Student: Which surface of the target does this nanobody cover? The target is an SH3 domain-containing protein from Actinomycetota.

Target: MDPRGAAGGNHVLTCRIIHDHVASYPDAPVFSAGEELTVESRETVWEGWVWCVNREGRGAWVPEGFVTRRGGVCTALRDYDSSELNVRAGDVVEVHEEAAGWLWCRDREGRWGWIPAFCTERREA

Starting nanobody: QVQLVESGGGLVQAGGSLRLSCAASGSTISGYIAGWYRQAPGKQRELVAAIANEFFTKYADSVKGRFTISRDNAKNTVYLQMNSLKPGDTAVYYCNLRGAGIASTESYWGQGTQVTVSS

Tutor: A largely aromatic one. The binder's CDR3 loop meets target Y25, W49, W61 and W102, while CDR2 lies across target I18, H19, W46 and F118. Numbering is sequential along each chain, not by an antibody scheme. The structures are computed, so every effect on binding is a prediction rather than a measurement.

Student: What do F55M and F56V do together in CDR2?

Tutor: The design ranks far lower than the start, our baseline. Binder F55 contacts target I18, H19 and R123, and F56 rests against target W46 and F118. Without these rings, the model cannot place the binder reliably. Neither substitution can be blamed individually.

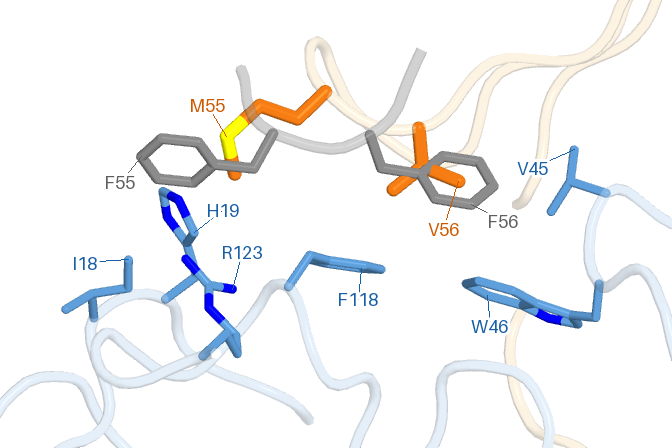
F55M and F56V near target I18, H19, W46 and F118, with old side chains gray, new ones orange and target residues blue. Dashes in these pictures mark polar contacts in a single prediction; a bond that most other predictions lack is treated as absent in the text.

Student: And I102N in CDR3?

Tutor: It is predicted to bind much worse. Binder I102 sits among target W49, W61 and W102, and its backbone hydrogen-bonds to target E84. Asparagine yields no dependable complex, probably because a polar amide suits those tryptophans poorly.

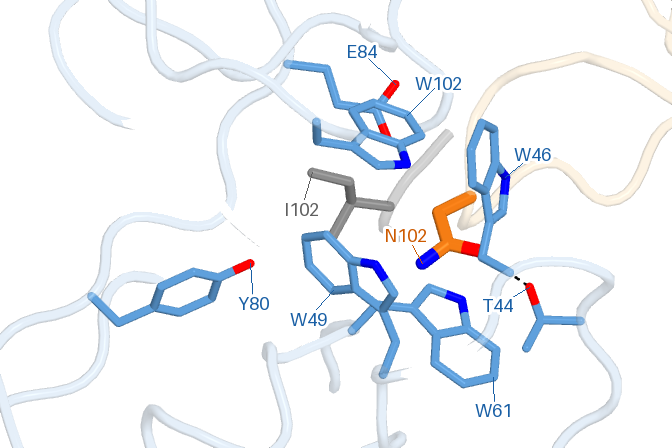
I102N among target W49, W61, E84 and W102.

Student: What about R98Y with I102G?

Tutor: The predicted effect is strongly negative. Binder R98 only grazes target E43, whereas glycine at 102 removes the side chain lying among the target's tryptophans. That loss may explain the uncertain placement, but the tyrosine could contribute too.

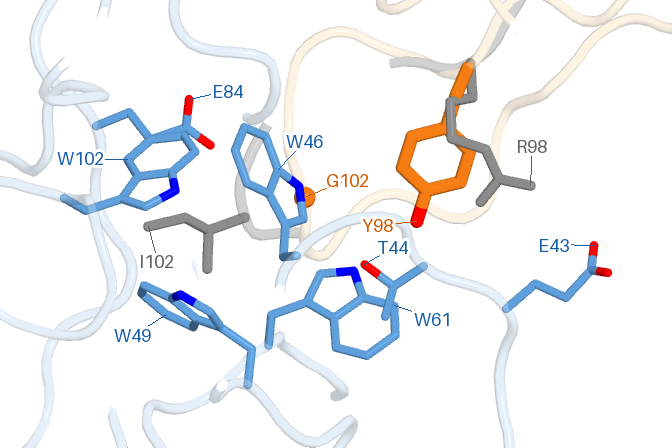
R98Y and I102G, overlaid on the earlier pose, with target E43, W49, W61 and W102.

Student: How does G101Q fare?

Tutor: It ranks far lower. Binder G101 lightly brushes target S24, E84 and W102, and with glutamine no convincing arrangement emerges. There may be little room for a side chain.

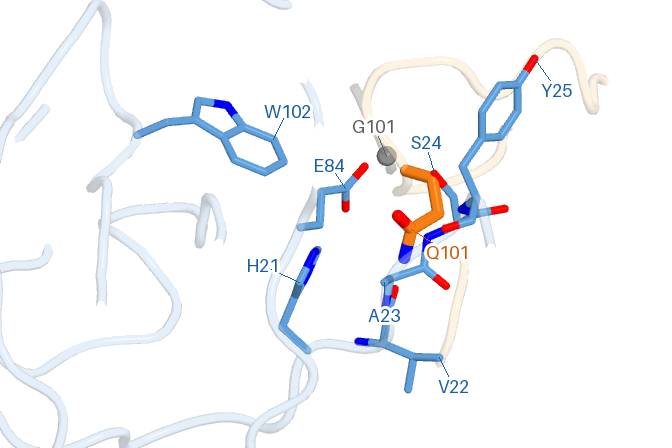
G101Q, overlaid on the earlier pose, near target S24, E84 and W102.

Student: And G101V?

Tutor: By the model, it is also much less likely to bind. Again the binder has no reliable position. Since polar and hydrophobic replacements fare alike, the loop probably depends on glycine's size or backbone freedom.

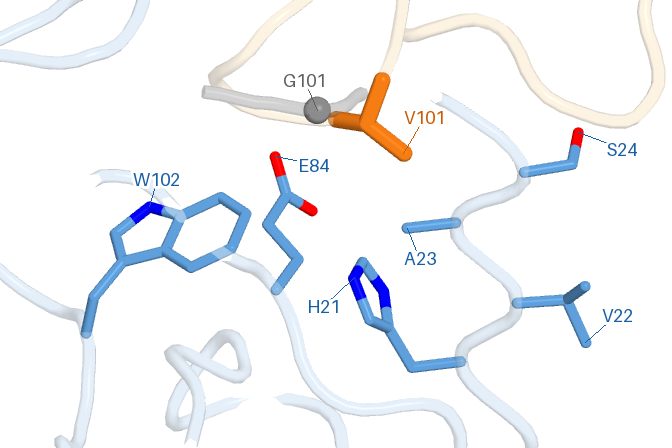
G101V beside target S24, E84 and W102.

Student: What happens with N53L in CDR2?

Tutor: The design is inferior by the score. Binder N53 touches target H19 and hydrogen-bonds to the backbone of target F118. Leucine touches both, but its side chain cannot make that bond. Binder E54 also loses its hydrogen bond to H19, and binder F55 leaves target I18.

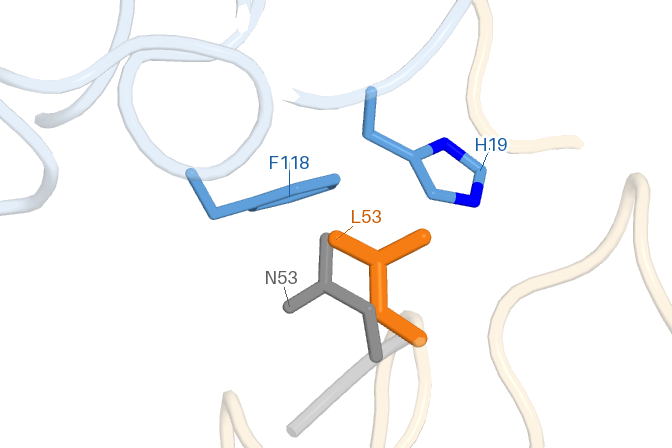
N53L with target H19 and F118.

Student: What does G99L do in CDR3?

Tutor: It ranks far higher and becomes the baseline. The glycine has no consistent partner, while leucine reaches target S24. Binder E54, F55 and R98 also gain packing against target H19, F118 and E43, respectively, so leucine may help seat the whole binder.

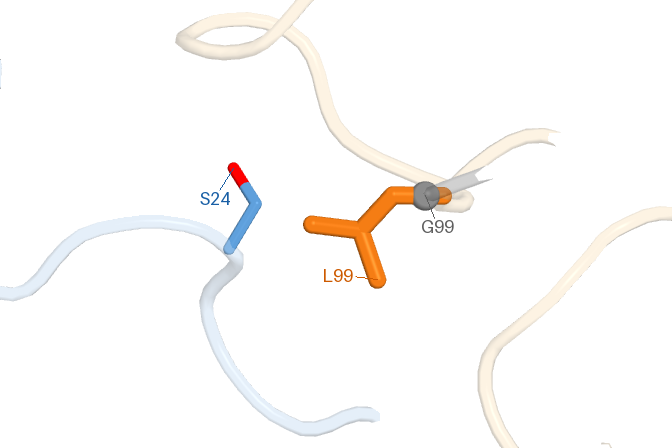
G99L beside target S24.

Student: From there, how about L99F with I102T?

Tutor: That pair is predicted to bind far worse. In the baseline, binder L99 meets target S24, and I102 contacts target W49, W61, S82, E84, W102 and W114. The variant has no trustworthy placement. A bulkier 99, a more polar 102, or both could be responsible.

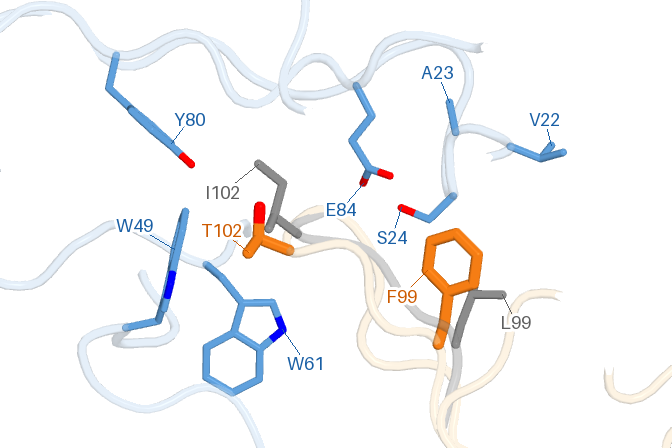
L99F and I102T, overlaid on the earlier pose, near target S24, W49, W61 and E84.

Student: And I102L alone?

Tutor: It ranks lower. Leucine preserves the backbone hydrogen bonds to target W61 and E84 but loses packing against target W61 and S82. In CDR2, the hydrogen bonds from N53 and E54 disappear. Both side chains are hydrophobic and equal in size, so branching seems to matter.

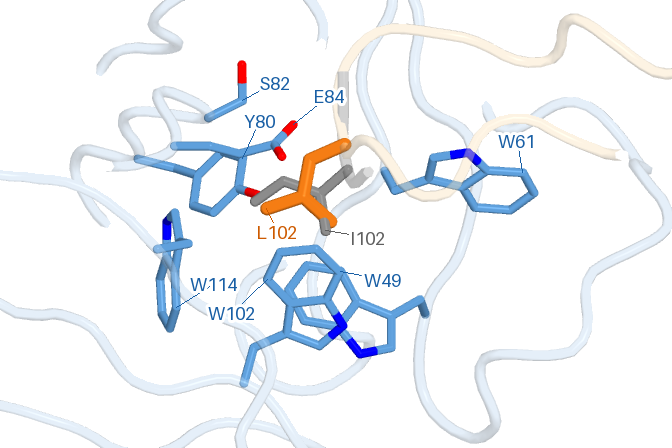
I102L among target W49, W61, S82, W102 and W114.

Student: What is the effect of F55W?

Tutor: The predicted effect is large and negative. Binder F55 now touches target I18, H19, F118 and R123, and tryptophan retains only H19. Neighboring binder N53 and E54 lose their hydrogen bonds, suggesting that the larger ring displaces the loop.

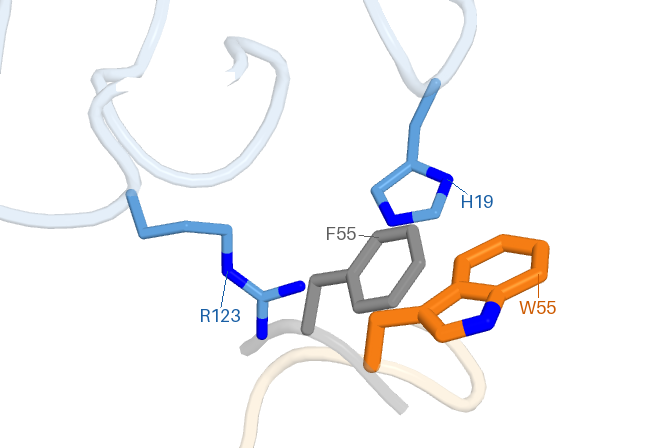
F55W near target H19 and R123, with the old binder overlaid on the new pose.

Student: How does R98Q compare?

Tutor: It is superior by the score and joins G99L in the baseline. Arginine contacts target E43 and T44, hydrogen-bonding to the E43 backbone. Glutamine instead bonds to T44 and the backbone of target V45, while binder L47 and A50 settle against V45. Its shorter, neutral side chain can both donate and accept hydrogen bonds, which may suit this stretch.

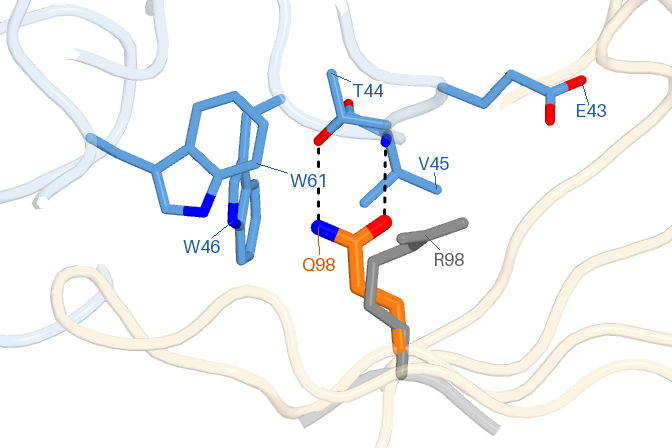
R98Q alongside target E43, T44 and V45.

Student: What about I33V in CDR1 together with F55R?

Tutor: This design is predicted to bind better, and both substitutions carry forward. Valine keeps isoleucine's contacts with target V45 and W46. Arginine retains target I18 and F118, gives up H19, and adds packing and a hydrogen bond at target E121, bonding to its backbone. It also lies near target R123, a potentially repulsive like charge. The new bond may help, but neither substitution is tested alone.

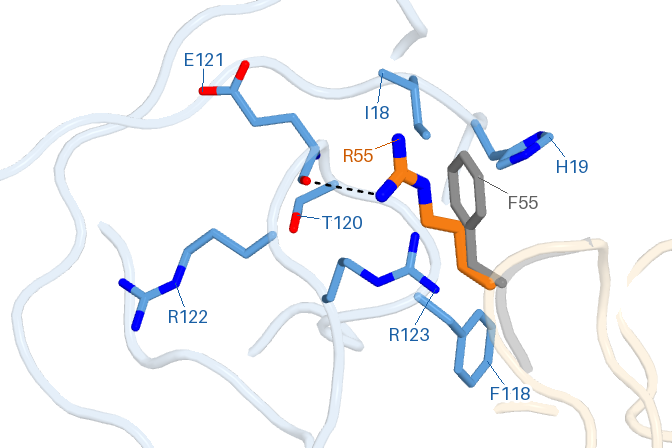
F55R near target I18, F118, E121 and R123.

Student: And A100R with T105A in CDR3?

Tutor: The ranking is essentially unchanged, so the baseline stays. Binder A100 makes only glancing contacts, whereas arginine hydrogen-bonds to target H21 and the D20 backbone and lies against target P116 and F118. At binder 105, alanine keeps target R42 and W51 but loses W61. Gain and loss may cancel, or both may matter little.

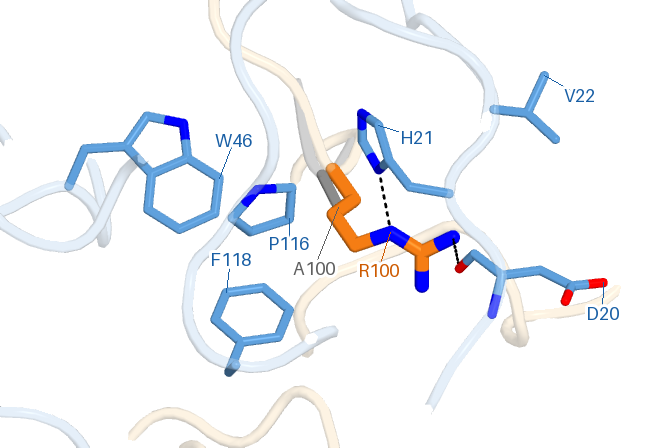
A100R with target D20, H21, P116 and F118.

Student: What comes of N53R with I102T?

Tutor: It is far less likely to bind, by the model. Arginine lacks asparagine's hydrogen bond to the target F118 backbone. Threonine adds hydrogen bonds to target S82 and E84 but loses packing against target W49 and W61, and binder E54 parts from target H19. The new polar bonds apparently cannot offset the combined losses.

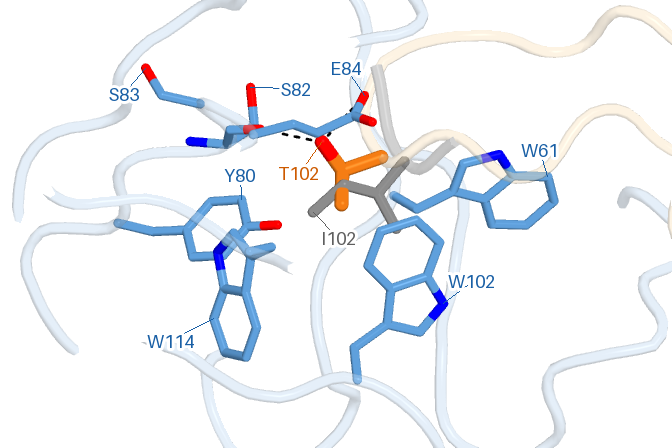
I102T among target W61, S82, E84 and W102.

Student: How does A52T do in CDR2?

Tutor: It ranks far lower. Alanine and threonine both touch target F118, but binder N53 and E54 lose their hydrogen bonds to target F118 and H19, and E54 comes against F118. The added bulk plausibly pushes the loop out of alignment.

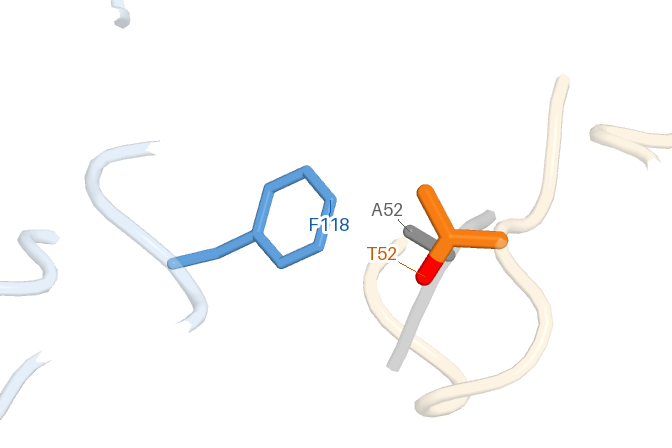
A52T against target F118.

Student: And F56H with I102L?

Tutor: The predicted effect is negative. Histidine keeps phenylalanine's contact with target F118, while leucine again loses packing against target W61 and S82. Binder A50 leaves target V45, and binder E54 leaves target H19. Since I102L ranks lower by itself, histidine's share is unclear.

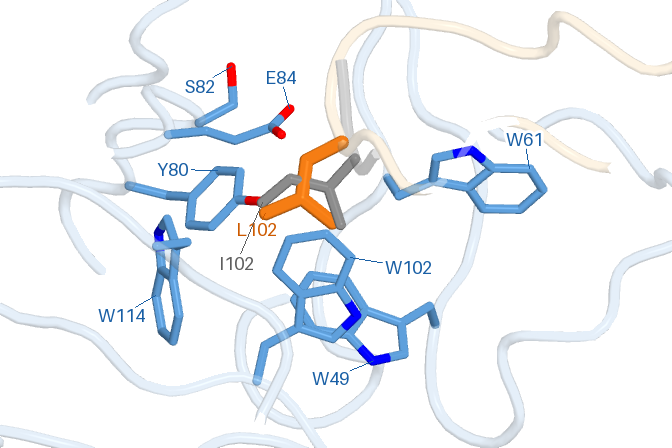
I102L with target W49, W61, S82 and W114.

Student: Which design is best overall?

Tutor: The one carrying I33V, F55R, R98Q and G99L. It ranks far higher than the start, and its interface is modeled with confidence.

Final nanobody: QVQLVESGGGLVQAGGSLRLSCAASGSTISGYVAGWYRQAPGKQRELVAAIANERFTKYADSVKGRFTISRDNAKNTVYLQMNSLKPGDTAVYYCNLQLAGIASTESYWGQGTQVTVSS

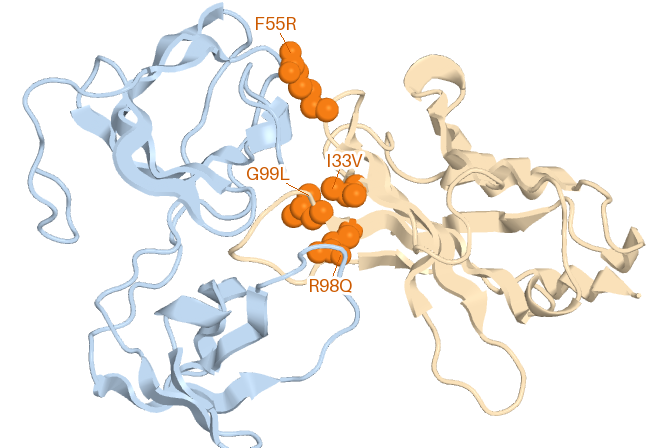
The final complex, with the target pale blue, the binder pale orange and side chains that differ from the start as orange spheres.

Student: So what does this target want from a binder?

Tutor: In CDR3, the predictions favor isoleucine at 102 among the target's tryptophans, glycine at 101, leucine at 99 against target S24, and glutamine at 98 bonding to target T44 and V45.

In CDR2, they favor a small alanine at 52, asparagine at 53 bonding to the target F118 backbone, and glutamate at 54 bonding to target H19. That last bond is lost in every lower-ranking design that can still be placed. Binder F56 stays against F118, and arginine works at 55, at least alongside valine at 33.

The predictions argue against a side chain at binder 101, a polar or differently branched residue at 102, extra bulk at 52, leucine at 53 and tryptophan at 55. They tend to favor new contacts that leave the CDR2 hydrogen bonds and the tryptophan packing intact.